Target, S-adenosylmethionine decarboxylase proenzyme from Weeksellaceae: MNPLSSKGLHILLTLETESEDLLLDSKGFLMFTEEILKTREVEIVGVTNHIFENNSFTSAVILKESHLCIHTWPEFKQLTFDVFLCNYTQDNTEKVEQIADEVVQYFKANTIQKHKIYR

Starting binder, a nanobody (VHH): QLQLVESGGGLVQAGGSLRLSCTASGFTYAMGWFRQGPGKEREFVASILKVGGLTNYADSVKGRFTISRDNAKNTLYLQMNSLKSEDTAVYYCAARDLTIDTGGGRLKIKAYWGKGTRVTVSS

The two are predicted to dock like this:
Amino acid sequence: MNPLSSKGLHILLTLETESEDLLLDSKGFLMFTEEILKTREVEIVGVTNHIFENNSFTSAVILKESHLCIHTWPEFKQLTFDVFLCNYTQDNTEKVEQIADEVVQYFKANTIQKHKIYR
Amino acid sequence: QLQLVESGGGLVQAGGSLRLSCTASGFTYAMGWFRQGPGKEREFVASILKVGGLTNYADSVKGRFTISRDNAKNTLYLQMNSLKSEDTAVYYCAARDLTIDTGGGRLKIKAYWGKGTRVTVSS
């Protein structure tokens, strides 16, 4: 194990979308998430999912190497998303960027805010 | 119990085309095709998600095969072009669904399989 490598990338997004049905479908998002993580060999170890009365949702996905989270705001046609992977035994920076890009494409979204933080 | 019924297999000459269909008896979040050639292990061919439309293909079929779905009919398709003798196999429709523990538990994936449809590519 070589924990002194580069800092991990944390990407935070605020997205806007006309695909309102996607903001209401937590199972659809979680299935999509499982697939894009599996193809990149990122293991899910736990999930907490909450569906609100208007069917908006919050999901927190615990990964072997960190986490990702989403909250949807169908009333604003928006969502917030963040993903972080530690650079423990390998550089996961490209995976973080790819995962964030896949989420933008999944929602057919315009990016309102994007922050990249190395921690 | 979700049921998957494949159709469209048959005999086709190398270089030809064939379209496989799979009808699902209920809702599925992810569907795909696998195949098992003579004396070989079952291998992944292609997949598609219902929501978002994300597709994946095995390297051996990229550019020749196209997966698609008709959500109104709960039907999955595989368009196979430029067929080769090594594409000879029984093709299986597969579906995946997930169960979410509402108490913050585990994500569980359940898989369903069809009985398969045979494709033979002659030289």

The site on the target is mostly helical. It combines hydrophobic residues such as L22, L30, M31, F32 and Y106 with charged ones such as D21, K27, E34, E35 and K38. It also includes a strand running from V45 to N49 and the loop residues D25, I44 and K108.

Residues are numbered sequentially along each chain, without an antibody scheme, and every replacement is in the binder. All structures and outcomes are computed rather than measured, with each effect found by comparing predicted interfaces.

## Variant 1: R96K

Binder R96 forms salt bridges with target E34 and E35, close to the positive K38. What does lysine do in its place?

Prediction: Computed binding goes up, and this variant becomes the running best. K96 keeps both bridges, stays near K38 and adds contact with target M31, while binder L54 leaves E35. The slimmer cation probably fits better between the methionine and the acids.

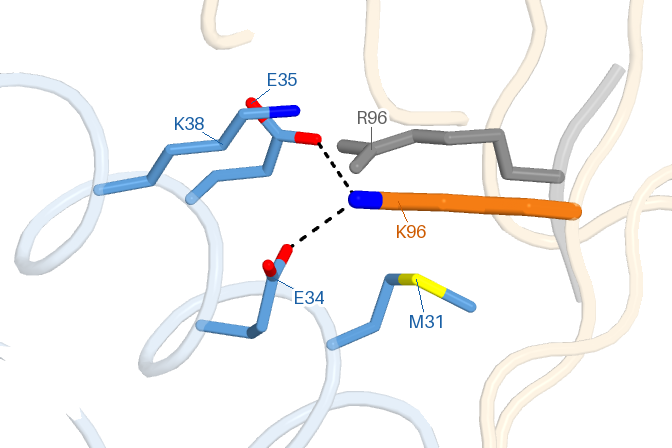
R96K beside target M31, E34, E35 and K38, with the old side chain gray, the new one orange and target residues blue. Each close-up shows one of several predicted models, with close polar atoms joined by dashes; the text goes by what most predictions agree on, which may be fewer bonds.

## Variant 2: Y29I, A30L

Binder Y29 hydrogen-bonds to target D25 and lies against D25, K27, G28 and M31, while binder A30 touches M31. How do two branched hydrophobic replacements fare?

Prediction: The pair raises computed binding and is carried forward. I29 retains only K27 and M31, and binder L30 reaches both M31 and E35. Among other shifts, binder V51 trades target Y106 for D21 and D25, and K96 loses its E34 bridge. Better packing along the helix may outweigh the lost polar contacts.

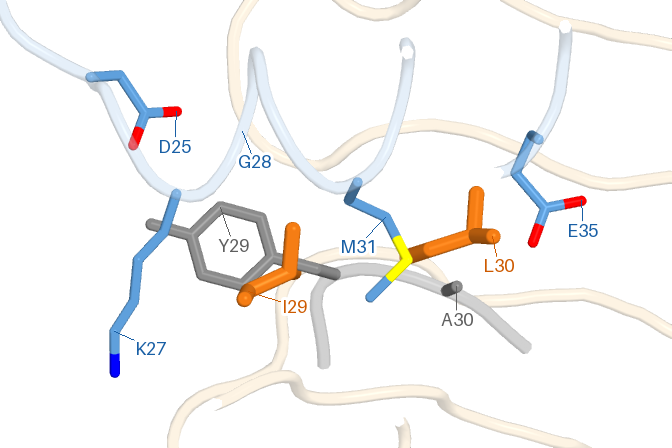
Y29I and A30L with target D25, K27, G28, M31 and E35.

## Variant 3: V51N, L98P

Binder V51 rests on target D21, L22 and D25, and binder L98 on target K27, L30 and M31. What follows from asparagine and proline?

Prediction: Computed binding goes down, so the running best stands. N51 only grazes the valine's partners, and P98 loses target L30. Looser packing is the likely cost, though either replacement could be responsible.

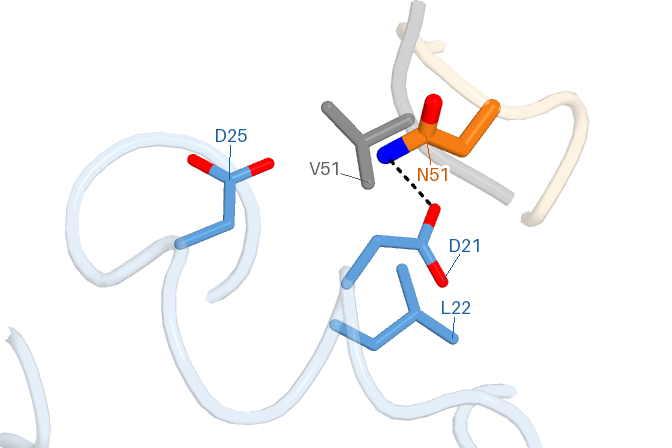
V51N with target D21, L22 and D25.

## Variant 4: G52P

The backbone of binder G52 hydrogen-bonds to target K108. What happens with proline here?

Prediction: Computed binding falls steeply, and glycine stays. P52 meets target L22 and Y106, but the hydrogen bond disappears and binder V51 leaves D21 and D25. The loop probably relies on glycine's small size or backbone freedom.

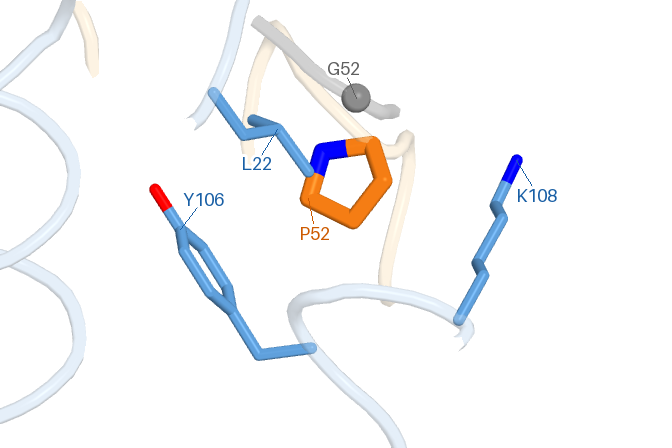
G52P with target L22, Y106 and K108.

## Variant 5: G52D, L54F

Binder G52 bonds to target K108 through its backbone, and binder L54 touches target F32. What do an acid and an aromatic ring bring?

Prediction: There is a large drop in computed binding, and neither is kept. D52 forms a salt bridge with K108 in place of the backbone bond, F54 still touches F32, and binder I109 loses target E34. Losing glycine may again be the problem, although F54 could contribute.

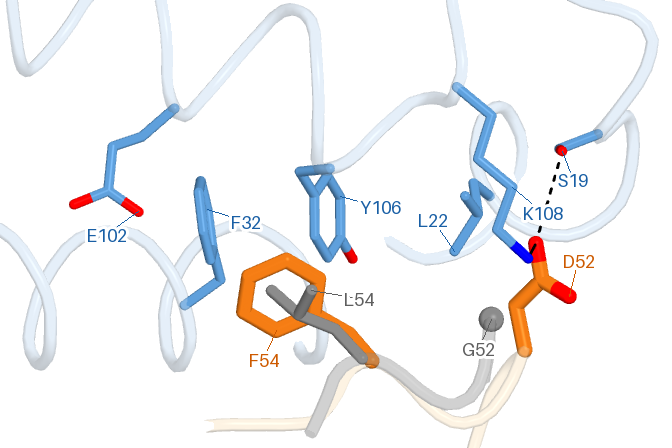
G52D and L54F with target residues including L22, F32, Y106 and K108.

## Variant 6: L49F, G105N

Binder L49 touches target Y106, and binder G105 makes a backbone-to-backbone hydrogen bond with target V47. What is the effect of enlarging both?

Prediction: Computed binding rises sharply, giving a new running best. F49 sits against target M31 and F32, N105 preserves the strand bond, and binder L107 gains target L30. The ring plausibly fills the hydrophobic patch better, but the two contributions cannot be separated.

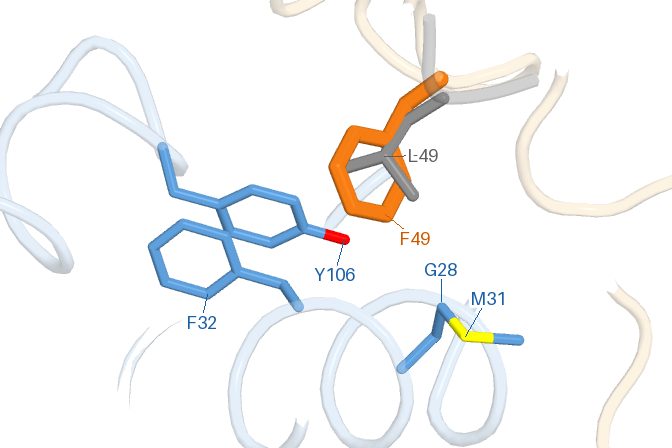
L49F with target G28, M31, F32 and Y106.

## Variant 7: K50R, L98P, A111E

Binder L98 now touches target L30 and M31, while binder K50 and A111 have no consistent partner on the target. How does this trio compare?

Prediction: Computed binding goes up, and all three join the running best. P98 lies against target K27 and M31, while R50 and E111 still lack stable contacts, so the gain has no clear structural explanation. Proline's acceptance here hints that V51N was the liability in variant 3.

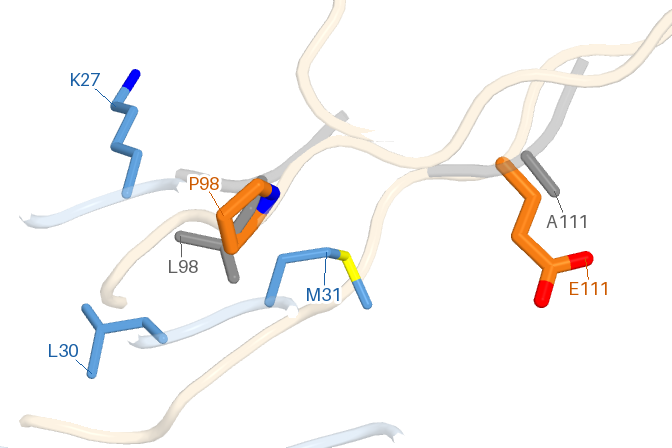
L98P and A111E with target K27, L30 and M31.

## Variant 8: V51R, N105G

Binder V51 contacts target D21, L22 and D25, and binder N105 pairs with the backbone of target V47. What comes of arginine near the acids and a return to glycine?

Prediction: Together they lower computed binding and are set aside. G105 keeps the strand bond, while R51 touches both acids without a salt bridge and loses L22. That hydrophobic contact may matter, as may the asparagine.

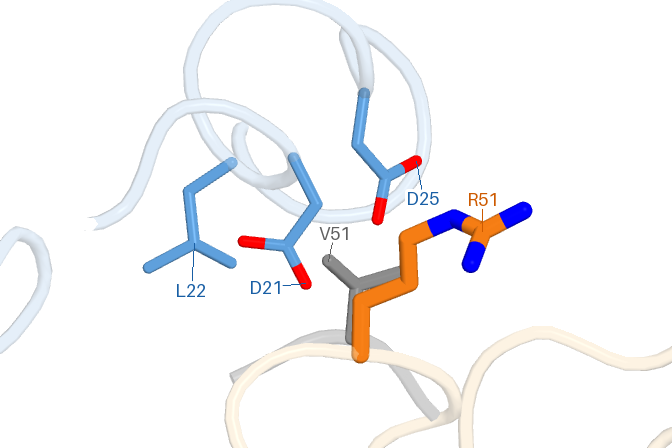
V51R with target D21, L22 and D25.

## Variant 9: F49L, K96R

Binder F49 covers target M31 and F32, and binder K96 touches M31 and pairs with E35. What if both revert to their starting residues?

Prediction: Computed binding declines, so F49 and K96 remain. L49 exchanges F32 for target Y106, and R96 adds a bridge to E34, but binder L30 loses E35. The extra bridge apparently cannot repay the lost packing.

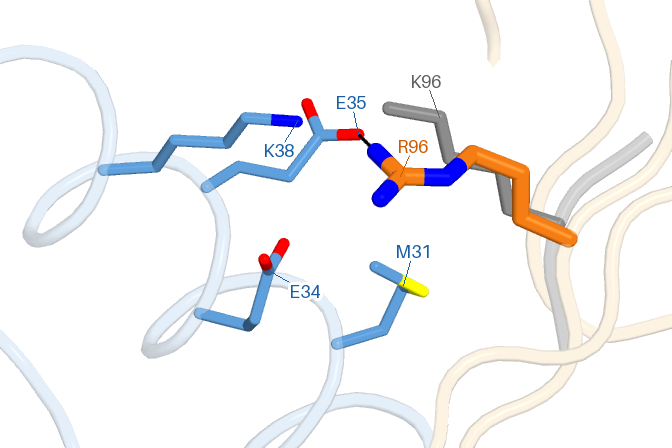
K96R with target M31, E34, E35 and K38.

## Variant 10: K96Y, D97I, R106L

Binder K96 bridges to target E35, while binder D97 and R106 merely brush target M31 and V45, respectively. What does removing all three charges do?

Prediction: Computed binding goes far down, and the variant is dropped. It has no reliable placement on the target, so new contacts cannot be read. Loss of the E35 bridge is one possible cause.

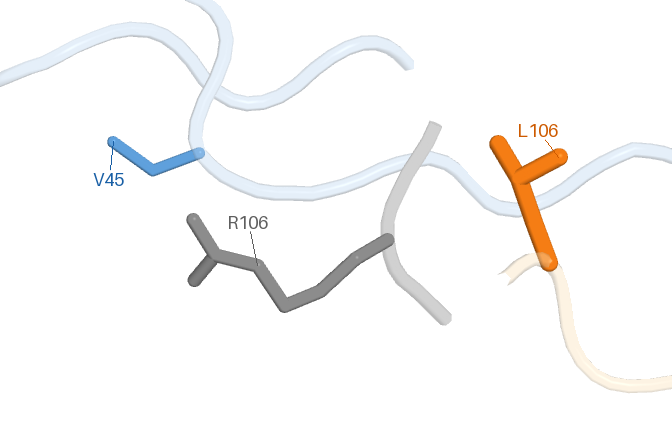
R106L near target V45, with the variant laid onto the earlier design's pose.

## Variant 11: V51K, L107I

Binder V51 sits on target D21, L22 and D25, and binder L107 spans target E34 and V47. How do lysine and a leucine isomer perform?

Prediction: A steep fall in computed binding leaves the running best unchanged. K51 loses L22, as arginine does, and I107 touches target L30 instead of E34 and V47. Branching nearer the backbone may keep isoleucine from spanning helix and strand, though both replacements could hurt.

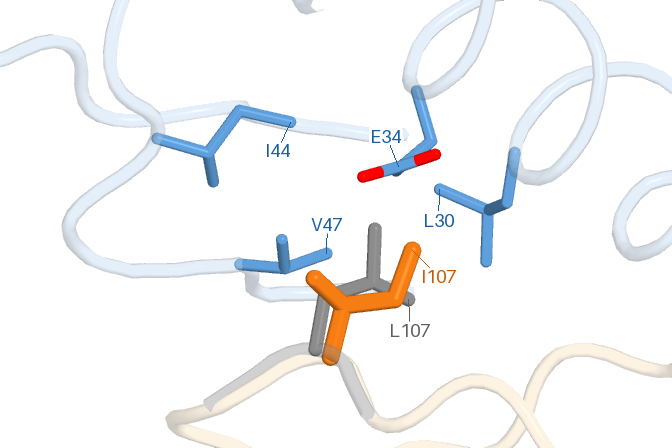
L107I with target L30, E34, I44 and V47.

## Variant 12: G52D, K96F

Binder G52 hydrogen-bonds to target K108, and binder K96 engages target M31 and E35. What results from aspartate and phenylalanine?

Prediction: Computed binding drops heavily, and both are discarded. No dependable arrangement of the complex emerges. The pair probably disturbs two polar anchors, since D52 lacks the backbone bond in variant 5 and phenylalanine cannot form a salt bridge.

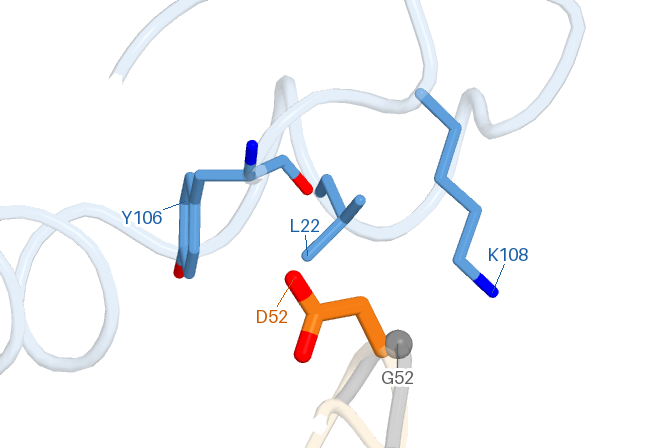
G52D near target L22, Y106 and K108, with the variant superimposed on the earlier design's pose.

## Variant 13: I100L, L107H

Binder I100 and L107 both touch target V47, and L107 also reaches E34. Where do leucine and histidine take the design?

Prediction: They take computed binding sharply down and are not retained. The modelled placement is too uncertain to assign contacts. A polar ring may suit the surface around V47 poorly, and the altered shape at 100 may add to the cost.

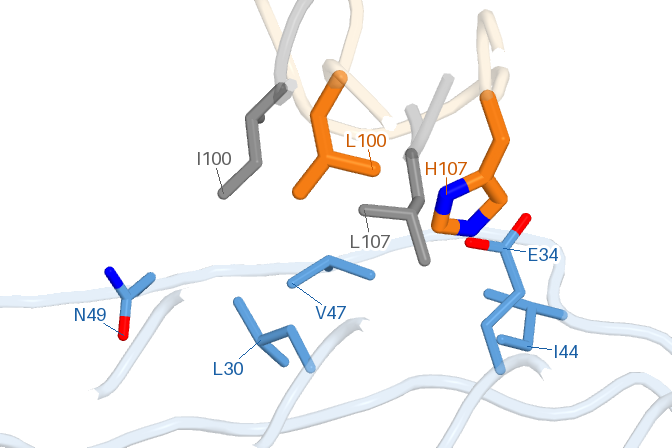
I100L and L107H with target L30, E34, I44, V47 and N49.

## Variant 14: L54F, I109H

Binder L54 leans on target F32, and binder I109 on target M31 and E34. What happens when both become rings?

Prediction: The loss in computed binding is large, so the running best holds. With no trustworthy model of the complex, crowding near F32 and added polarity beside M31 are only possible explanations.

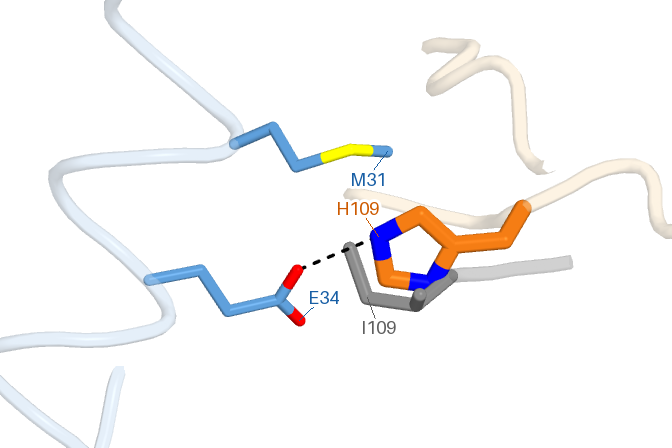
I109H with target M31 and E34.

## Variant 15: K96V, I100N

Binder K96 contacts target M31 and E35, and binder I100 rests on target V47. What if the first turns hydrophobic and the second polar?

Prediction: Computed binding plunges, and neither replacement is adopted. The binder's position is unresolved. Valine cannot pair with E35 and asparagine offers V47 little hydrophobic surface, so either could be at fault.

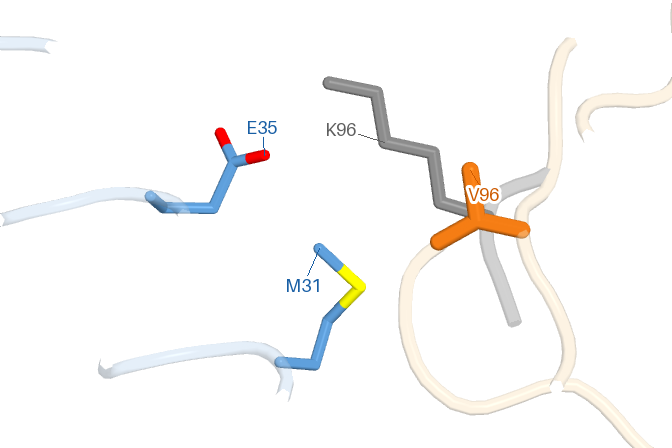
K96V near target M31 and E35, with the variant overlaid on the earlier design's pose.

## Variant 16: I29V

Binder I29 lies against target K27 and M31. What does trimming one carbon do?

Prediction: Computed binding is essentially unchanged, and the running best keeps I29. V29 touches the same residues, suggesting that the extra carbon adds little.

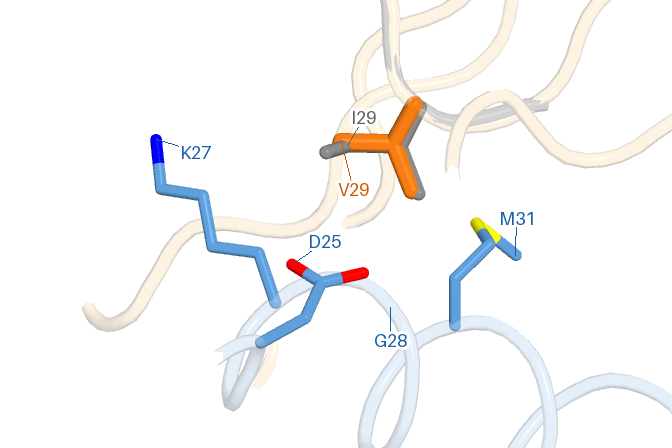
I29V with target D25, K27, G28 and M31.

## Variant 17: V51S, K96R

Binder V51 touches target D21, L22 and D25, while binder K96 meets target M31 and E35. How do serine and arginine compare?

Prediction: Computed binding goes down, and the pair is left out. S51 hydrogen-bonds to D25 but loses L22, and binder R96 and R50 gain bridges to target E34 and D25, respectively. Binder L30 leaves E35, and L54 moves from target F32 to Y106. The added polar contacts seem worth less than the packing they displace.

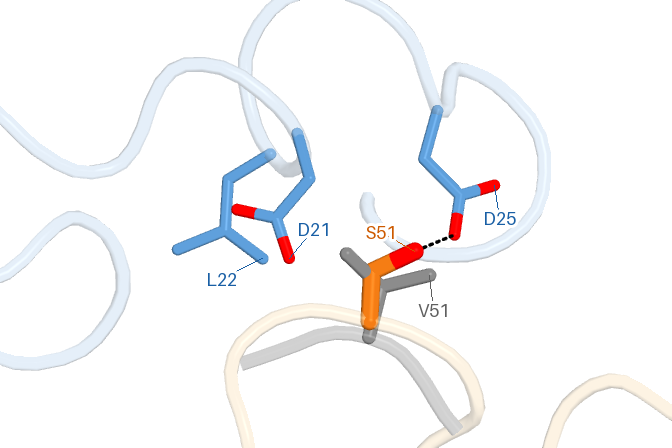
V51S with target D21, L22 and D25.

## The overall best

The best design is variant 7: QLQLVESGGGLVQAGGSLRLSCTASGFTILMGWFRQGPGKEREFVASIFRVGGLTNYADSVKGRFTISRDNAKNTLYLQMNSLKSEDTAVYYCAAKDPTIDTGGNRLKIKEYWGKGTRVTVSS

It carries Y29I, A30L, L49F, K50R, R96K, L98P, G105N and A111E. Its computed binding is far above that of the start, and its interface is predicted with confidence.

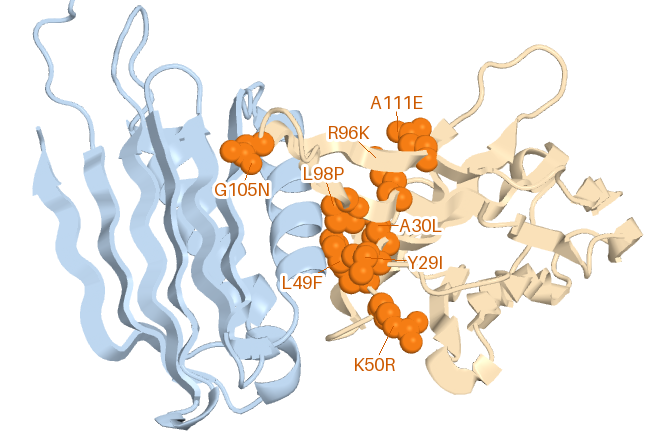
The whole final complex, with the target pale blue, the binder pale orange and side chains that differ from the start as orange spheres.

## What this target wants

The predictions favor hydrophobic cover around target M31 and F32, supplied by binder I29, L30, F49, L54, P98 and I109. Valine serves about equally well at 29. At binder position 96 they favor lysine, which touches M31 while pairing with E35, over arginine. Every variant with an uncharged residue there fares far worse, though always alongside other replacements.

At the edges, the predictions favor binder V51 against target L22, and glycine at 52 with its backbone bond to target K108. Along the strand, they favor aliphatic I100 and L107 on target V47, beside the backbone bond from binder N105.

They argue against proline at 52 and, on the weaker evidence of combined replacements, against aspartate at 52, polar or charged residues at 51, phenylalanine at 54, and reshaped or polar side chains at 100, 107 and 109. Extra salt bridges do not raise computed binding in variants that also give up established packing or a backbone bond.